The target was the first OB-fold domain of a grass (Poaceae) protein annotated as a replication protein A 70 kDa DNA-binding subunit B/D. Its site comprised β-strands and neighbouring loops bearing a mixture of aromatic and charged side chains.

Target sequence: MTYKKIRQLTTFGQSWNIKVRVIRIWESINFATDELMSLDMILMDEQGDTIRATIWKNLIDSYKPKIIEGSIYALSNFKVQEDARYHPVKNIFKVVFVYNTNVQALDADLVNFKKYYFEFASRDTLLERKNIDKQC

The starting design was a helical minibinder of 63 residues: QSFYEYLLYNFEIYDSFYNAVSDYKQSGGSDATKKELIKKFAKYYKLDPKEVKKLFEEFLKKQ

This is the structural model for those sequences.
């Protein structure tokens, strides 16, 4: 099975398979109604590229137990959609889980990931966190 | 520690804040709507309304 890089993802592709670290995972809540909307993540591949991923509320119970922040997974069978908000990462696309999205835990020794650098998209990149060796 | 750095540490709050600003701007909302959003947001997350307002208006300029 051949892995794609995050930068290769498009809205027209199918049968995507990517290797990613889940560098952040959080619940997206409508604060006005106190309603849980989705479970969202920042995914980072071995190249250091990042992408947001969304699990809509009807799928959370199926996937939340499988996903641990900081762990590494092979993800397949997901949709790629445009995300015009560029938030919290600078990527025009996002990953959207579907009912048959496959999540397979991978051994950290089989992959070469950077720690957790990502860039926020706002306030001229409000707190740009590039590579540690770049600092500031 | 700055208020903005606090939000980055708390991705749930940061994402919720960013979405509120974006939806408000896209909707062409009124000043009254903005004041109510800031008040509700600050109350929900137990934040200083003055800091929320300051950052909200700063984000509006950037988006």
């Amino acid at each position: 099975m051949t892995y794609k890089k995050i930068r290769q993802l498009t809205t027209f592709g199918q049968s995507w398979n990517i290797k990613v670290r889940v560098i952040r995972i959080w619940e997206s809540i409508n604060f006005a109604t106190d309603e849980l909307m989705s479970l969202d993540m920042i995914l980072m591949d071995e190249q250091g590229d990042t992408i947001r991923a969304t699990i809509w509320k009807n799928l959370i119970d199926s996937y939340k137990p499988k996903i641990i922040e900081g762990s590494i997974y092979a993800l397949s069978n997901f949709k790629v959609q445009e995300d015009a908000r560029y938030h919290p990462v600078k990527n025009i696309f996002k990953v959207v889980f579907v009912y048959n999205t496959n999540v397979q835990a991978l051994d950290a020794d089989l992959v070469n990931f950077k720690k957790y650098y990502f860039e926020f998209a706002s306030r001229d990149t409000l707190l740009e966190r590039k590579n540690i060796d770049k600092q500031c | 520690q700055s208020f903005y750095e606090y939000l980055l540490y708390n991705f749930e709050i940061y994402d919720s804040f960013y979405n509120a600003v974006s939806d408000y701007k896209q909707s062409g909302g009124s000043d009254a709507t903005k004041k109510e959003l800031i008040k509700k947001f600050a109350k929900y997350y137990k934040l200083d309304p003055k800091e929320v307002k300051k950052l909200f208006e700063e984000f509006l300029k950037k988006q």

All structures and outcomes here were predicted computationally, and none was tested experimentally. Each design was made by editing the incumbent, the best binder up to that point.

## Design 1

The edit Ser16→Asn replaced a helix 2 serine that only grazed target Ile29 and Phe31. The design came out ahead in the prediction and became the incumbent. In a shifted pose, binder Asn16 hydrogen-bonded to the backbone of target Glu27 and Ile29, while binder Leu37 settled against target Phe31 and Ala32. The longer amide side chain probably reached backbone groups that serine could not.

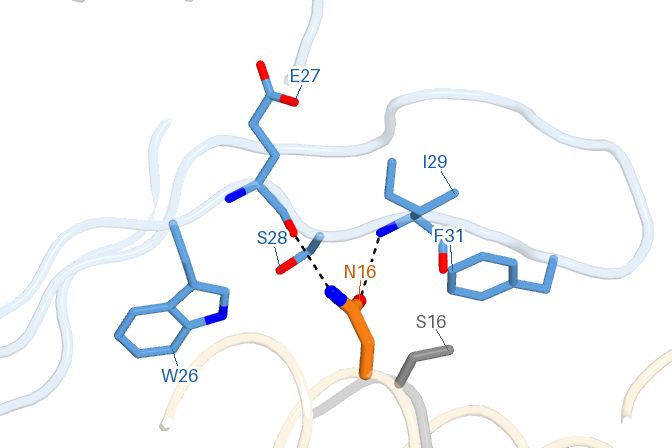
Ser16→Asn beside target Glu27, Ile29 and Phe31, with the old side chain gray, the new one orange and target residues blue. The close-ups each come from a single predicted structure, whose polar contacts are dashed; the text goes by what most predictions agree on, which may be fewer bonds.

## Design 2

Phe11→Tyr, Tyr14→Glu, Ser22→Thr and Phe41→Trp were combined. In helix 2, Phe11 had rested against target Arg24, Pro88, Phe118 and Phe120, Tyr14 had met target His87, and Ser22 had no stable partner. Phe41, in helix 3, had touched target Phe31. The prediction put this design far behind. It could not be placed reliably on the target, so contacts offered no explanation.

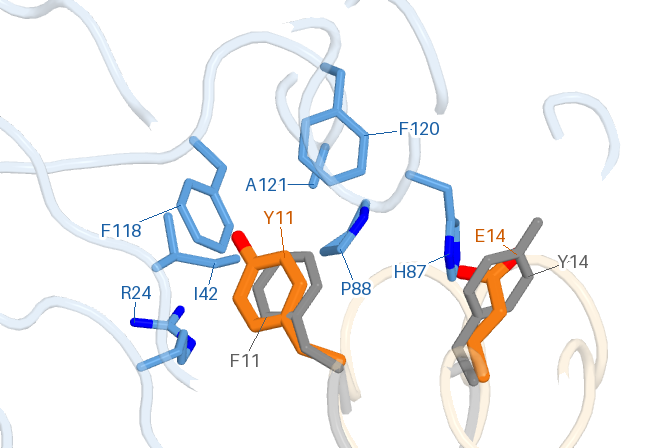
Phe11→Tyr and Tyr14→Glu, overlaid on the incumbent's pose, near target Arg24, His87, Pro88 and Phe120.

## Design 3

Leu8→Met changed a helix 1 residue with no lasting contact, and Glu12→Asn changed a helix 2 residue lying against target Trp26. The pair came out behind. Binder Asn12 still met target Trp26, and binder Met8 brushed target Leu126. Losing a negative charge near the target's arginines may have hurt, although neither edit was isolated.

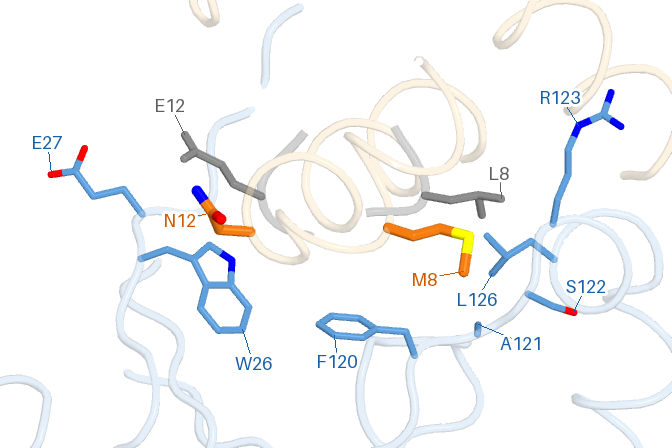
Leu8→Met and Glu12→Asn with target Trp26, Phe120 and Leu126.

## Design 4

This design carried Phe11→Pro, Ser22→Asp, Asp23→Gln and Lys43→Arg. Of the old residues, only Phe11 had steadily engaged the target, at the patch around Pro88. It came out ahead in the prediction, and all four edits were carried forward.

The pose moved, placing binder Pro11 against target Ile42 and Pro88. Binder Asp22 formed a salt bridge with target Arg85, binder Gln23 hydrogen-bonded to the backbone of target Ile29 and Phe31, and binder Arg43 found no partner. Binder Glu12 also gained a salt bridge to target Arg24. Proline suits the start of a helix, and the added polar contacts plausibly helped, but no single edit could be credited.

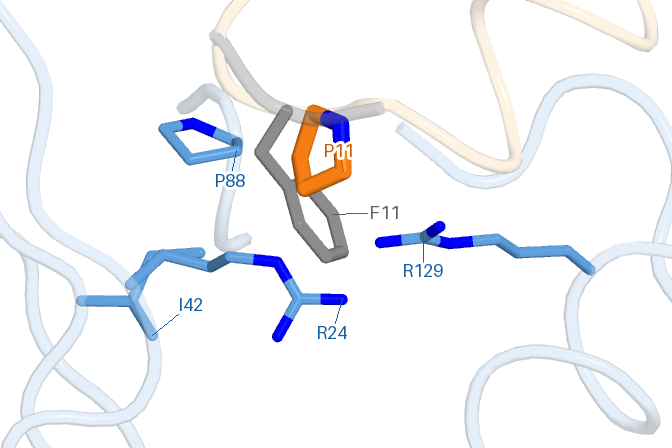
Phe11→Pro near target Arg24, Ile42 and Pro88, with the old binder overlaid on the new pose.

## Design 5

The edits were Tyr4→Lys, Tyr14→Leu, Tyr18→Glu and Leu37→Trp. Binder Tyr4 had grazed target Asp133, the other two tyrosines had leaned on target His87, and binder Tyr18 had also met target Arg85. Leu37, in helix 3, had covered target Phe31 and Ala32.

The result fell far behind the incumbent. Binder Glu18 gained a salt bridge to target Arg85, but in the altered pose binder Trp37 touched only target Ala32. The bulky indole may have fitted poorly beside target Phe31.

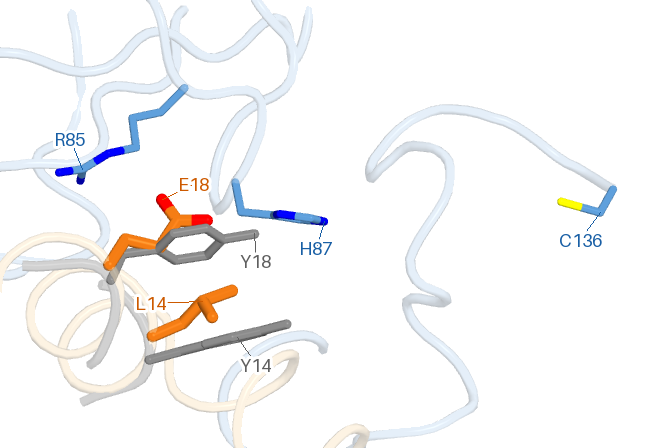
Tyr18→Glu and Tyr14→Leu beside target Arg85 and His87.

## Design 6

Tyr14→Leu and Tyr18→Glu again replaced the tyrosines facing target His87, now with Tyr9→Val and Leu37→Phe. Tyr9, in helix 1, had touched target Leu126 and Arg129, and binder Leu37 had touched target Phe31 and Ala32. This combination came out about level, and the incumbent stayed. Binder Phe37 kept both partners, and binder Glu18 hydrogen-bonded to target His87. The shared edits thus seemed tolerable, pointing to Tyr4→Lys or Leu37→Trp as the likelier liability in design 5.

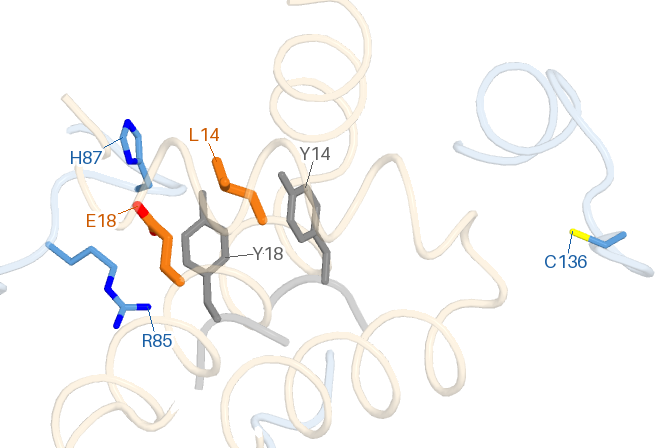
Tyr18→Glu and Tyr14→Leu with target Arg85, His87 and Cys136.

## Design 7

Leu8→Lys, at a position without steady contact, accompanied Leu37→Phe, opposite target Phe31 and Ala32. The prediction showed no clear difference, and neither edit was kept. Binder Lys8 stayed free of the target, and the phenylalanine apparently did the same job as leucine.

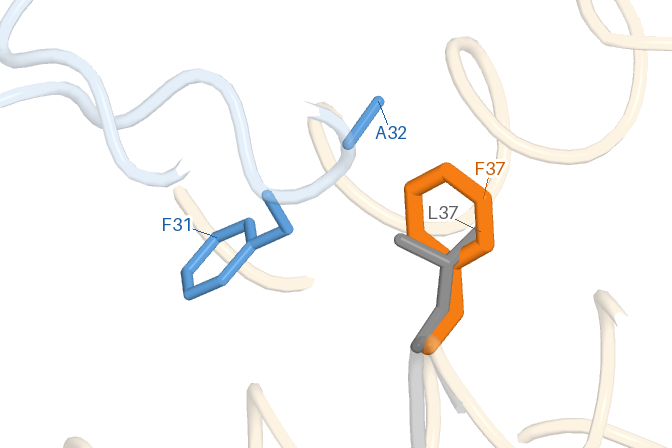
Leu37→Phe beside target Phe31 and Ala32, with the old binder overlaid on the new pose.

## Design 8

Leu37→Met alone altered the side chain covering target Phe31 and Ala32. It finished roughly even with the incumbent and was not adopted. Methionine preserved both contacts, although several binder contacts with target Arg85 were lost. The position appeared to accept more than one hydrophobic shape.

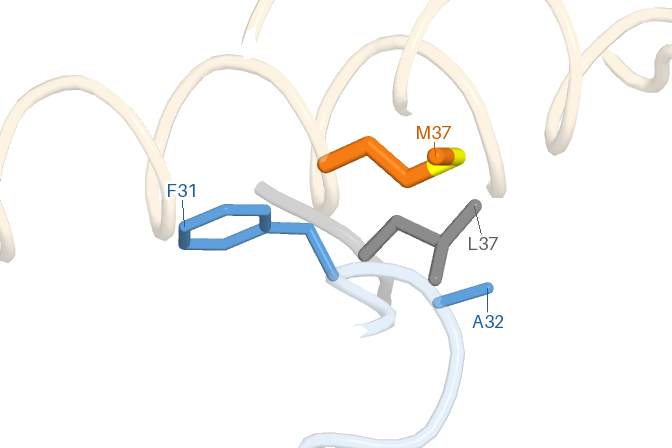
Leu37→Met beside target Phe31 and Ala32.

## Design 9

Glu5→Gln removed a helix 1 charge that had no stable target partner. The design came out level in the prediction, leaving the incumbent in place. Although the pose moved, binder Gln5 also lacked a partner, suggesting that this charge mattered little.

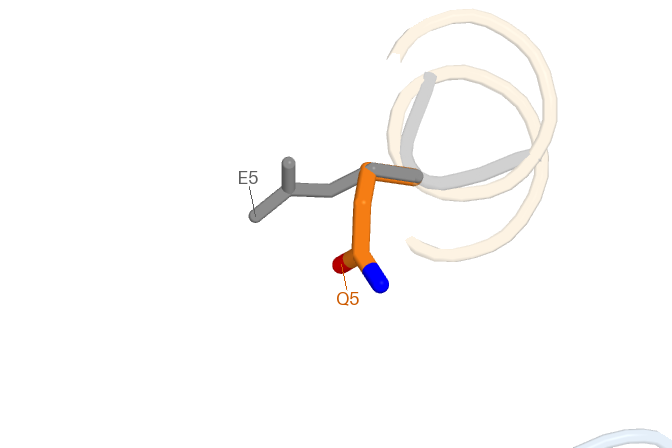
Glu5→Gln, with the old binder overlaid on the new pose and no target residue near enough to draw.

## Design 10

Glu5→Asp, Tyr9→Met, Glu12→Trp and Leu37→Ala came together. Binder Glu5 had been free, while the other three had met, respectively, target Leu126 and Arg129, Arg24 and Trp26, and Phe31 and Ala32. The prediction placed the design behind. Binder Trp12 lay against both former partners without the salt bridge, binder Ala37 scarcely reached target Phe31, and binder Met9 made no steady contact. Lost charge pairing and thinner hydrophobic contact could both have contributed.

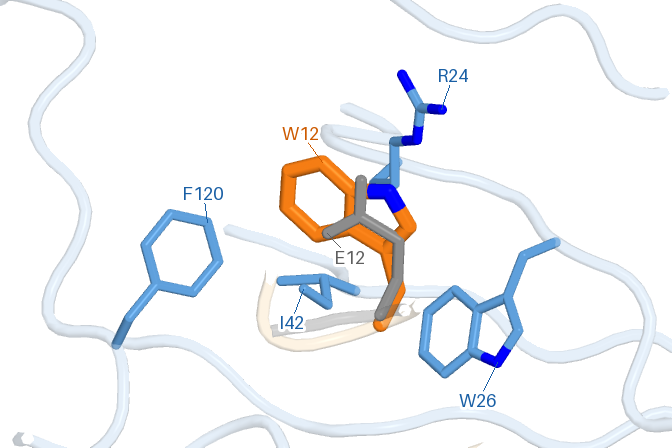
Glu12→Trp near target Arg24 and Trp26, with the old binder overlaid on the new pose.

## Design 11

Asn16→Ile replaced the amide bonded to the backbone of target Glu27 and Ile29, and Tyr18→Phe altered the ring against target Arg85 and His87. This design came out far behind, with no dependable placement on the target. Isoleucine's side chain cannot form hydrogen bonds, which made it the likelier cause, though the edits were not separated.

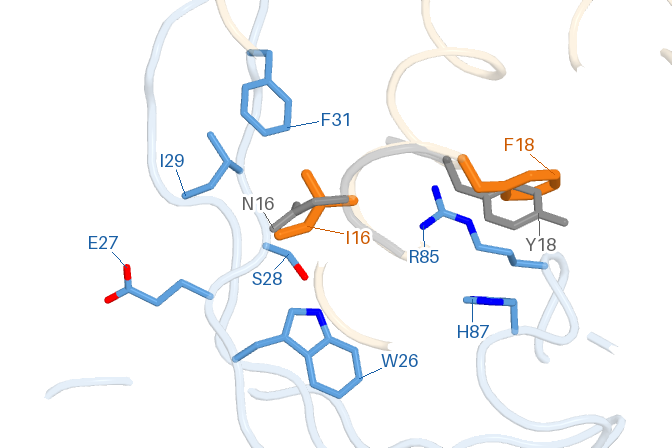
Asn16→Ile and Tyr18→Phe, overlaid on the incumbent's pose, near target Glu27, Ile29, Arg85 and His87.

## Design 12

Leu8→Pro was paired with Asp15→Arg. Binder Leu8 had no steady contact, whereas Asp15, in helix 2, had hydrogen-bonded to target Trp26 and formed salt bridges with target Arg52 and Arg85. In the prediction, the pair landed far behind. Binder Arg15 lost both bridges and sat close to the positive charge of target Arg52. Repulsion was a likely cause, and proline may also have disturbed helix 1.

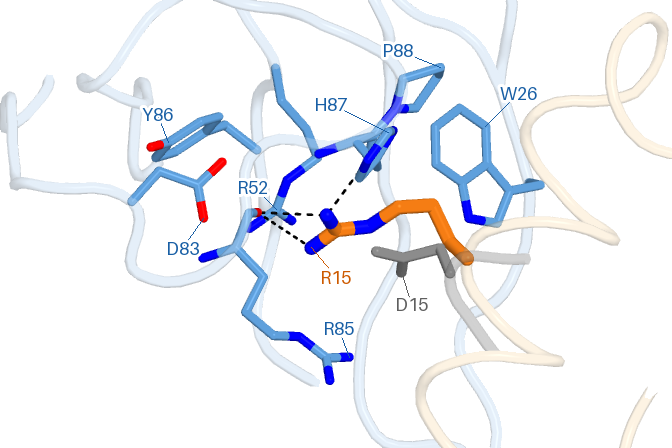
Asp15→Arg among target Trp26, Arg52, Arg85 and Pro88.

## Design 13

Leu8→Glu changed the same unengaged helix 1 position, and Tyr14→His changed a ring resting on target His87. The design came out about even and was not retained. Binder Glu8 found no partner and binder His14 only skimmed target His87, suggesting that close contact there was dispensable.

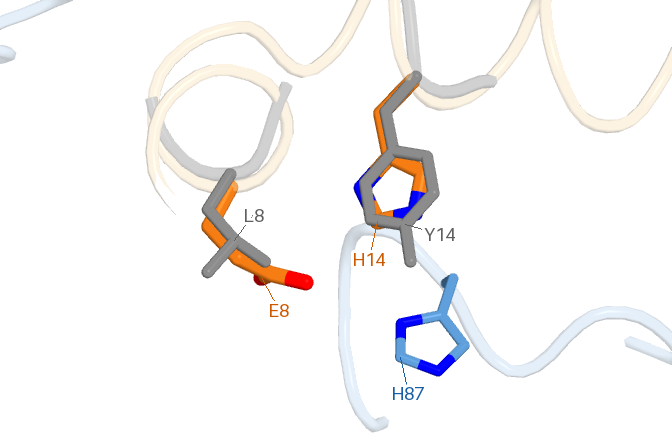
Tyr14→His and Leu8→Glu with target His87, the old binder overlaid on the new pose.

## Design 14

Tyr9→Val removed the ring touching target Leu126 and Arg129, while Asn10→Asp changed a loop residue with no stable contact. The design came out ahead in the prediction and became the incumbent. In the shifted pose, binder Val9 had no steady partner, binder Asp10 formed a salt bridge with target Arg24, and binder Asn19 gained a hydrogen bond to target Ser28. A second acid at that arginine was a plausible benefit, but neither edit was tested alone.

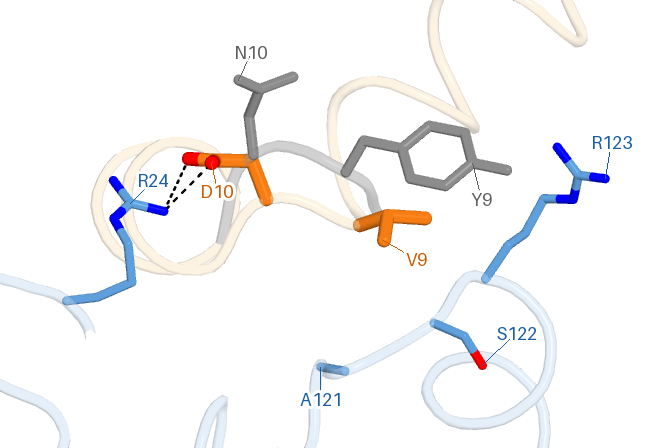
Tyr9→Val and Asn10→Asp near target Arg24 and Arg123, with the old binder overlaid on the new pose.

## Design 15

Leu8→Lys was made alone, at a position still lacking steady contact. It came out behind the new incumbent. The lysine found no partner either, but the pose changed and binder Asn19 lost its hydrogen bond to the backbone of target Ile29. Contacts at the edited position did not explain the result.

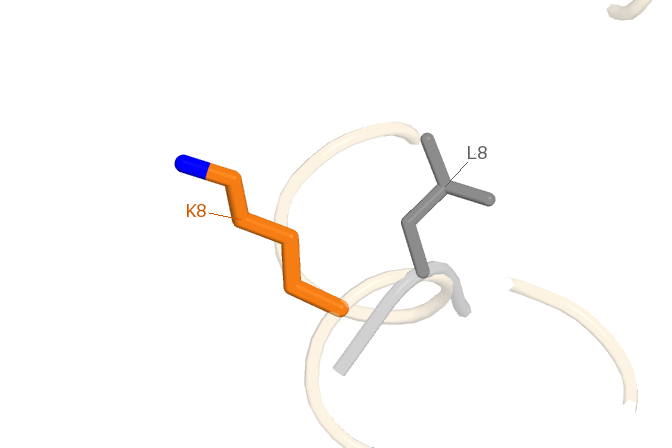
Leu8→Lys, with the old binder overlaid on the new pose and no target residue near enough to draw.

## Design 16

Glu12→Leu replaced the acid that bridged to target Arg24 and lay against target Trp26, and Leu37→Phe changed the contact with target Phe31 and Ala32. The prediction left this design far behind. Both new residues kept the nonpolar contacts, but the salt bridge disappeared, as did hydrogen bonds from binder Asn19 to target Ser28 and Ile29. Because Leu37→Phe had been tolerated earlier, the lost acid was the likelier cause.

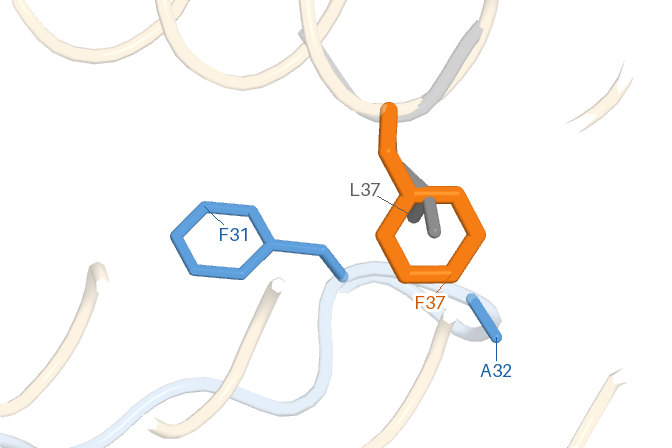
Leu37→Phe with target Phe31 and Ala32, the old binder overlaid on the new pose.

## Final design and target preferences

Design 14 was the best overall, coming out far ahead of the start with a confidently predicted interface. It carried Tyr9→Val, Asn10→Asp, Phe11→Pro, Ser16→Asn, Ser22→Asp, Asp23→Gln and Lys43→Arg.

Final sequence: QSFYEYLLVDPEIYDNFYNAVDQYKQSGGSDATKKELIKKFARYYKLDPKEVKKLFEEFLKKQ

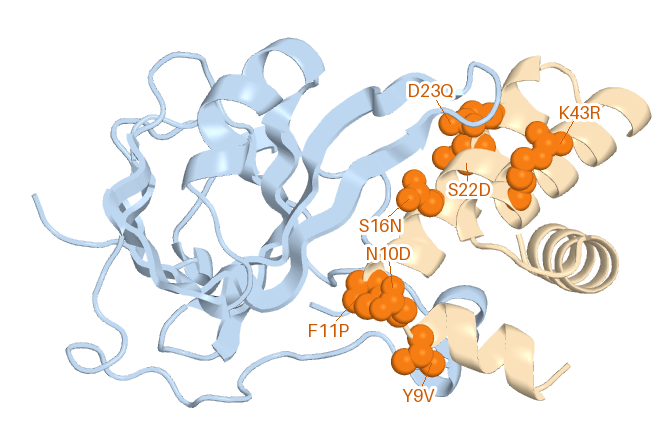
The final complex, with the target pale blue, the binder pale orange and side chains that differ from the start as orange spheres.

The predictions favored acids facing the target's arginines: binder Asp10 and Glu12 at target Arg24, binder Asp15 at target Arg52 and Arg85, and binder Asp22 at target Arg85. They also favored amides at binder positions 16, 19 and 23, which hydrogen-bonded to the target backbone between Glu27 and Ala32. Of the retained edits, only Ser16→Asn was shown to help on its own.

Nonpolar contacts flanked this polar centre. Binder Pro11 sat against target Trp26, Ile42, Pro88 and Phe120, while binder Leu37, Phe41 and Tyr44 gathered around target Phe31. Leucine, methionine and phenylalanine all appeared acceptable at binder position 37, and positions 14 and 18 tolerated some variation.

Although the evidence came mostly from combined edits, the predictions argued against a positive charge at binder position 15, a hydrophobic residue at 16, loss of the acid at 12, and a side chain as small as alanine or as large as tryptophan at 37.